The starting design is an 88-residue minibinder that lays two helices against its target, a helix-turn-helix protein from Eubacteriales.

Target sequence: MKKNILKSERVKNELTQKQVAERLGLSIGAYCDKENGKRKFTVREALLLEDIFNFNIREIFLTK

Starting design: MEYKYRVINEMKNEFQAEDAKEFHDLMSEKEGLGVRIVLDKKKNRVYVYAPNEEEAEEVVGLAKLFIVLYAMFIGPPPSEDGIRVVKQ

Computed backbone of the complex, before any changes:
């Protein structure tokens, strides 16, 4: 069962699928498929998402 | 530049190795690391050559970040056990 952590983070940041898709250079449909786990993100898209959502993954790893 | 350390990253398949190569290229450029990154498609490995232990440790940190980022956004990640450091 896929937990949609990505959707939760997008909504938490008050962003629509359209807004995120535009930043990634994707159609809304392509982004939706990737967000729902039907298609995989690329590494470049994943890094952009980290920036968009301010995950601070590096700081989390450095403090642990 | 002389590279005293090599960080070896074992990947599950060639596509994941290509993804790891791209990740390390992008992140090393972003962070200004003086590393050399080599993809071995036949062995599904990414070698990251670092000049000293401190930068090798930073590369290990990036390799661990790749694991989490991959699992979060892309698919089943490589094993942390596949990260090894070899002094040359």

All structures and binding effects described here are predicted by computation, and none has been measured.

On the binder's first helix, D19, E22 and F23 gather around target V43, while F23, L26 and M27 meet target L47. Binder K30 and E31 form salt bridges with target D51 and R58, respectively. The second helix sets L65, V68, L69, M72, F73 and I74 against a largely hydrophobic target surface that includes F41, A46, F55, I57 and F61. Each step makes one mutation in the best design so far and is judged against that design.

## Step 1: E22W

Binder E22, on the first helix, rests against target V43 and is replaced by tryptophan. The mutation is predicted to be severely damaging. The variant has no reliable modelled position on the target, so its contacts cannot be read. The bulky indole may fit poorly where the flexible, charged glutamate sits.

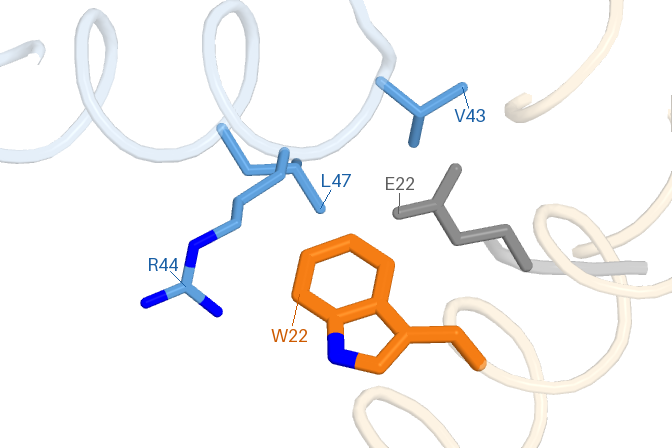
Binder E22W near target V43, R44 and L47, with the old side chain in gray, the new one in orange and target residues in blue. Here and below, any dashes link polar atoms that lie close in one sampled model; some don't hold up in repeat predictions, and the text doesn't count them.

## Step 2: F23S

Serine replaces binder F23, whose ring contacts target V43 and L47. The change is predicted to be neutral. Serine only grazes those residues, and binder L69 loses its contact with target A46. The ring therefore seems to contribute little despite lying in the interface. The starting design remains the best so far.

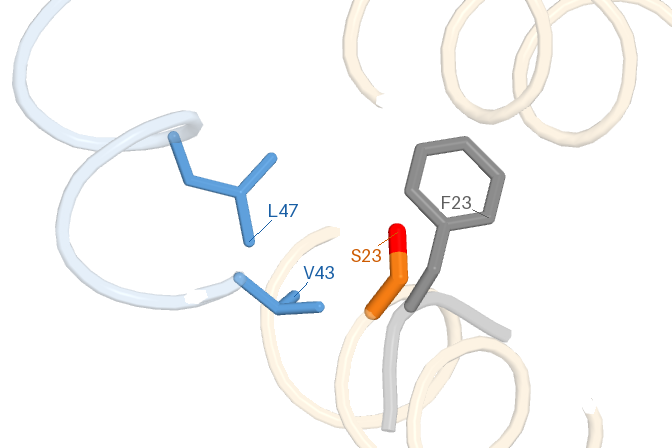
Binder F23S beside target V43 and L47.

## Step 3: K64E

Binder K64, on the second helix, has no lasting contact with the target, and glutamate reverses its charge. Predicted affinity is essentially unchanged. E64 finds no regular partner either, which probably explains why the charge matters little here. The mutation is not kept.

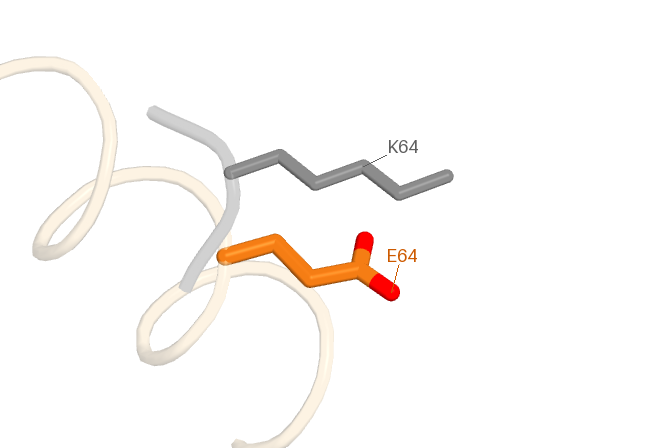
Binder K64E, with no target residue near enough to draw.

## Step 4: D19H

Binder D19, which lies against target V43 from the first helix, becomes histidine. Predicted binding is weaker, and no dependable arrangement of the complex emerges. The position may need the small size of aspartate, its negative charge, or both.

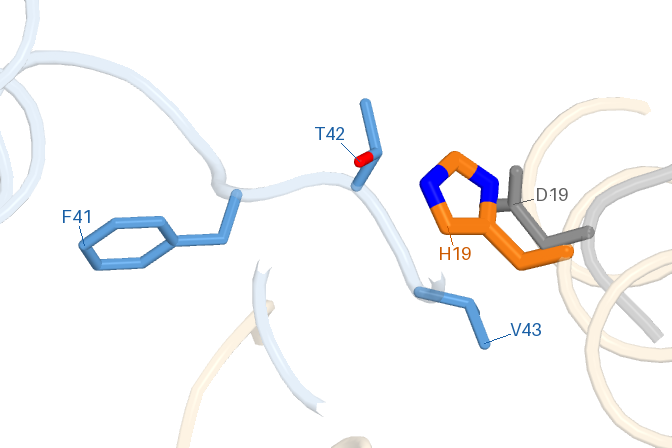
Binder D19H near target F41, T42 and V43.

## Step 5: D19F

The same binder aspartate, next to target V43, is now exchanged for phenylalanine. Predicted affinity falls sharply, and again the binder cannot be placed with any certainty. Both replacements add a ring and remove the charge, so the two effects cannot be separated. A hydrophobic neighbor on the target evidently does not guarantee that a larger hydrophobic side chain will suit.

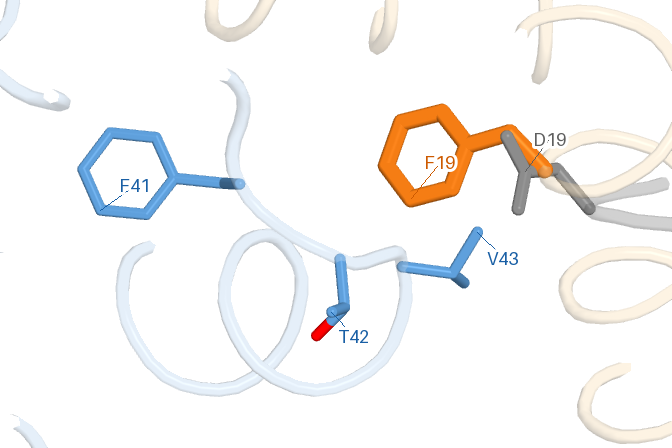
Binder D19F with target F41, T42 and V43.

## Step 6: R6K

Binder R6 sits on the first strand, without a persistent target contact, and is changed to lysine. The mutation is predicted to be tolerated. Lysine keeps the positive charge and likewise does not engage the target, so the interface presumably has little to respond to. The starting design still stands.

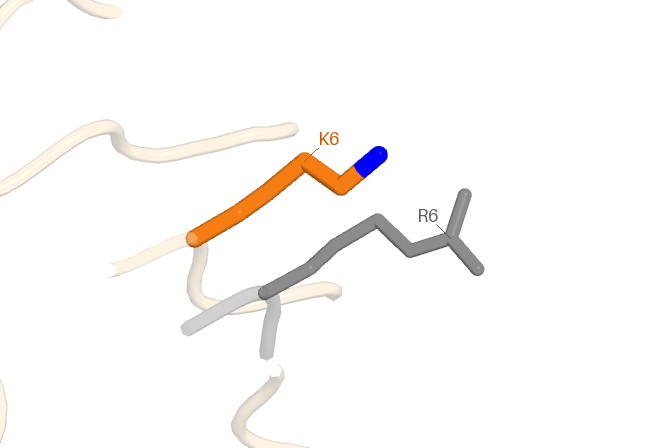
Binder R6K, with no target residue within drawing distance.

## Step 7: L65Y

Binder L65, on the second helix, touches target I57 and R58 and is replaced by tyrosine. Predicted affinity rises greatly, and this variant becomes the best design so far.

Y65 keeps both contacts, extends to target E50 and F61, and forms hydrogen bonds with target E50 and R58. Nearby, binder L62 now meets target L62, and binder K64 meets target F61. Binder F23 loses target L47, and binder F73 loses target F41. Tyrosine probably suits this mixed patch because its ring covers nonpolar surface while its hydroxyl can bond to the charged groups alongside.

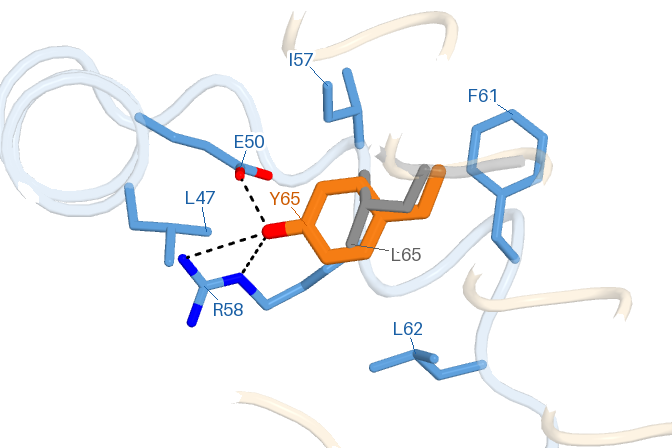
Binder L65Y among target L47, E50, I57, R58, F61 and L62.

## Step 8: L26K

In the design carrying Y65, binder L26 on the first helix leans on target R44. With lysine in its place, the variant is expected to be a weaker binder and is set aside. K26 contacts target L47 instead, and binder F23 and F73 regain target L47 and F41, respectively. A positive charge near target R44, together with reduced hydrophobicity, may outweigh the recovered contacts.

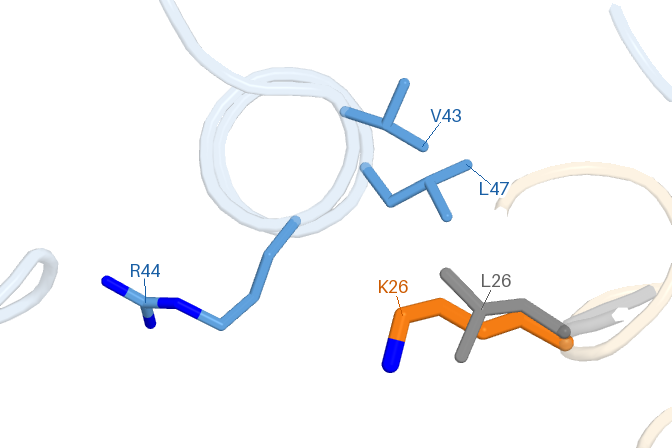
Binder L26K near target V43, R44 and L47.

## Step 9: V68L

Binder V68, on the second helix, sits against target I57 and F61 and is lengthened to leucine. The mutation is predicted to be neutral. L68 retains only target I57, binder Y65 loses target F61, and binder L62 loses target L62. Binder K30 is also no longer close to the like-charged target R58, which may offset the lost packing. Valine stays.

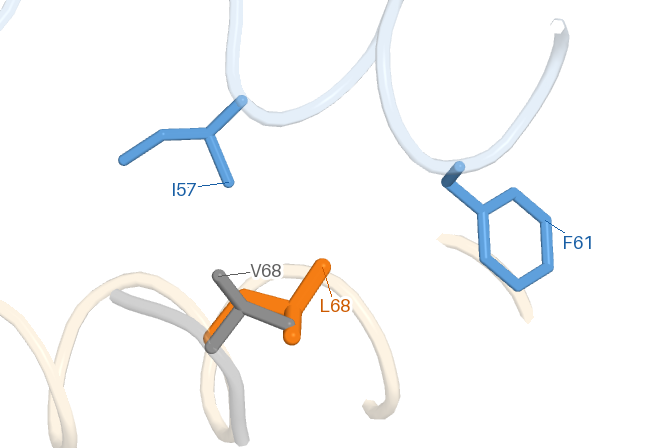
Binder V68L against target I57 and F61.

## Step 10: Y65Q

Glutamine replaces binder Y65, which hydrogen-bonds to target E50 and R58 and also covers target I57 and F61. Predicted affinity falls, so tyrosine is retained.

Q65 still bonds to target E50 and touches I57 and R58, but it lacks the hydrogen bond to R58 and the contact with F61. Among other shifts, binder L62 leaves target L62, binder K64 moves from target F61 to target L62, and binder E58 gains a salt bridge with target R58. The bond to target E50 appears insufficient without the broad packing of the ring.

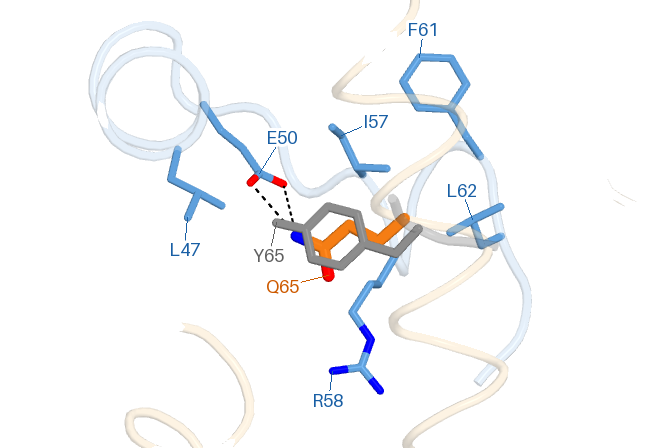
Binder Y65Q surrounded by target L47, E50, I57, R58, F61 and L62.

## Step 11: E58D

Binder E58, on the second helix, just brushes target K64 and is shortened to aspartate. Predicted binding is about the same. D58 makes no sustained contact with the target, suggesting that the original marginal contact is worth little. The mutation is not carried forward.

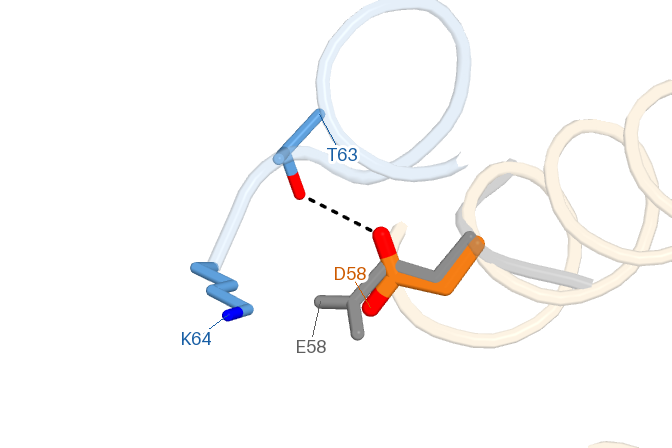
Binder E58D near target T63 and K64.

## Step 12: V68F

Binder V68, in contact with target I57 and F61, becomes phenylalanine. The mutation is predicted to be deleterious. F68 touches the same residues, so the contacts alone do not explain the result. Since leucine is tolerated, there may be room for a modest aliphatic side chain but too little for a rigid aromatic ring.

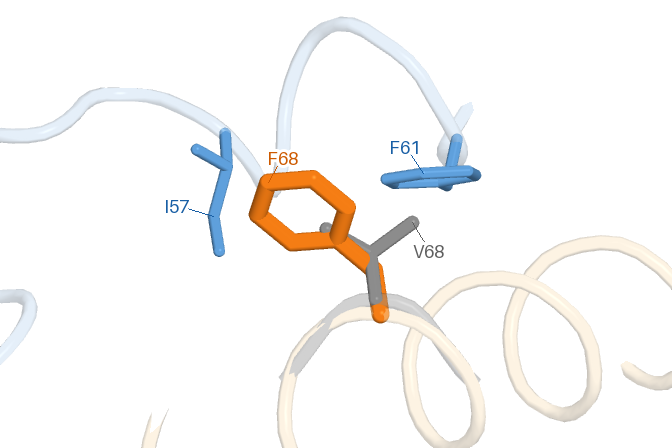
Binder V68F beside target I57 and F61.

## Step 13: K30E

In the best design so far, binder K30 on the first helix lies close to target R58, another positive residue. It is changed to glutamate. The mutation is predicted to be advantageous and is carried forward with L65Y. E30 forms a salt bridge with target R58, and binder I74 gains a contact with target F41. The likely reason for the gain is that a repulsion has become an attraction.

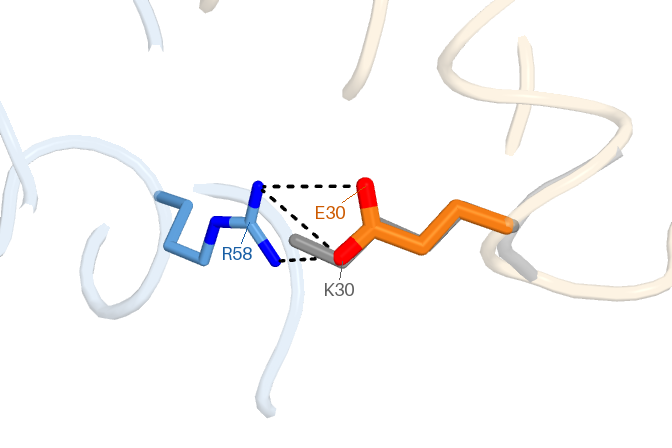
Binder K30E next to target R58.

## Step 14: Y65D

Binder Y65 now contacts target L47, E50, I57, R58, F61 and L62, with a hydrogen bond to E50. When aspartate replaces it, predicted binding is much weaker.

D65 reaches only target R58, forming a salt bridge, while binder E30 loses its own bridge to that arginine. Binder L62 and M72 lose target L62 and I57, respectively, although binder L69 picks up target I57. The short, charged side chain probably leaves the hydrophobic patch poorly covered and competes with binder E30 for the same partner.

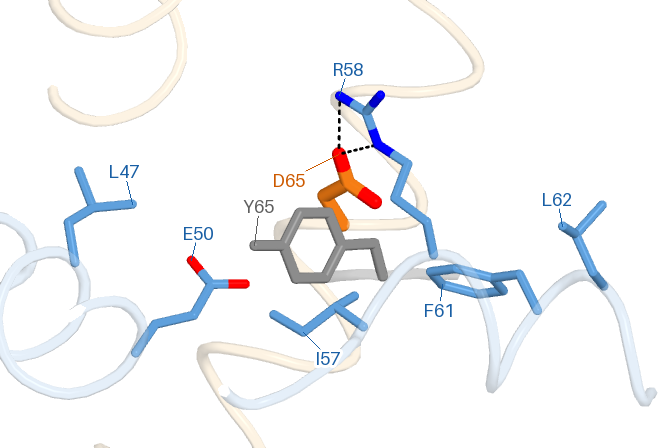
Binder Y65D with target L47, E50, I57, R58, F61 and L62.

## Step 15: E30I

Isoleucine replaces binder E30, the salt-bridge partner of target R58. The variant is expected to be a far weaker binder, and its placement on the target is uncertain. Loss of this bridge is unlikely to be the whole reason, because designs with lysine here also lack it yet give a defined complex. The position may prefer a flexible, polar side chain to a branched, nonpolar one.

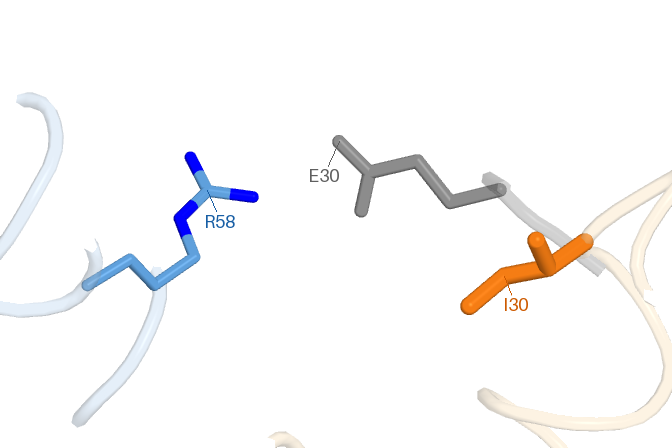
Binder E30I near target R58.

## Step 16: L26I

Binder L26, which rests on target R44, is changed to its isomer isoleucine. The mutation is predicted to be tolerated, with no clear gain, and leucine stays. I26 keeps target R44 and adds target L47. Taken with the lysine variant, this suggests that nonpolar character matters more here than the exact branching.

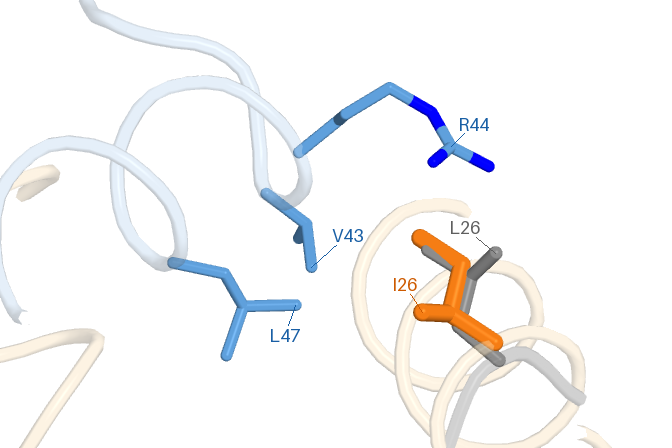
Binder L26I beside target V43, R44 and L47.

## Step 17: F15E

Binder F15, on the first helix, has no consistent target contact and becomes glutamate. Predicted affinity holds roughly level, and the mutation is not kept. E15 does reach target K40 and forms a salt bridge with it. An ion pair with a flexible loop lysine at the rim may gain little over the interactions both charges can make with water.

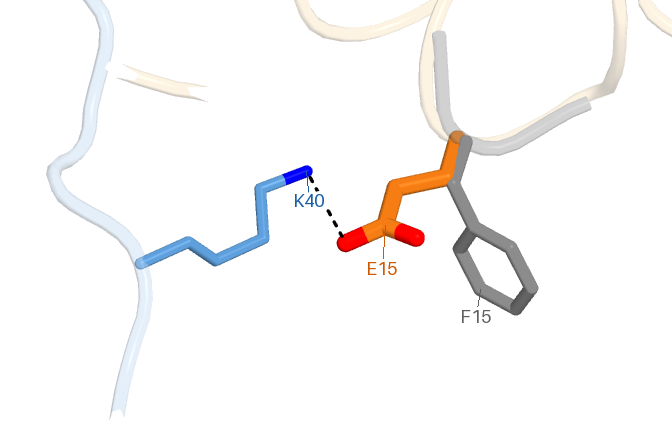
Binder F15E next to target K40.

## The best design and what the target favors

The best design overall carries L65Y and K30E, and it is expected to be a much stronger binder than the starting design.

Final design: MEYKYRVINEMKNEFQAEDAKEFHDLMSEEEGLGVRIVLDKKKNRVYVYAPNEEEAEEVVGLAKYFIVLYAMFIGPPPSEDGIRVVKQ

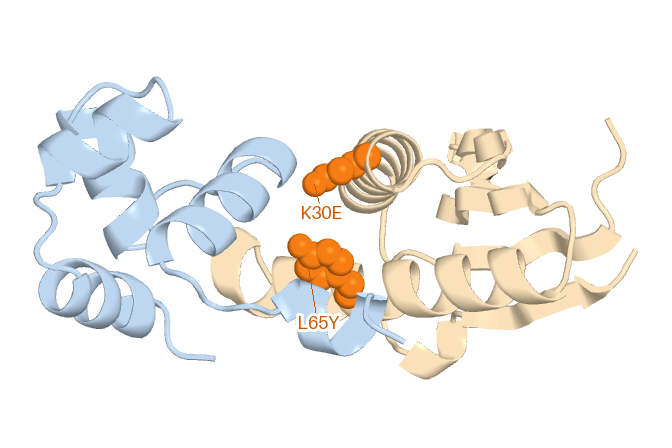
The whole final complex, with the target in pale blue, the binder in pale orange and the mutated side chains, E30 and Y65, as orange spheres.

The predictions favor a hydrophobic second helix with tyrosine at binder position 65, where the ring spans target L47, I57, R58, F61 and L62 and the hydroxyl bonds to target E50. Neither glutamine nor aspartate matches it. Binder position 68 suits valine or leucine against the target I57 and F61 patch. Binder L69, M72, F73 and I74 extend the modelled nonpolar interface over target F41, A46, L49 and F55, though no step tests them.

On the first helix, the predictions favor glutamate at position 30 to pair with target R58, leucine or isoleucine at 26, and the existing acidic residues at 19 and 22 beside target V43. The substitutions tried at binder positions 6, 15, 23, 58 and 64 make little predicted difference. The choices predicted to weaken binding are rings at binder positions 19, 22 and 68, lysine at 26, isoleucine at 30, and smaller polar side chains in place of Y65.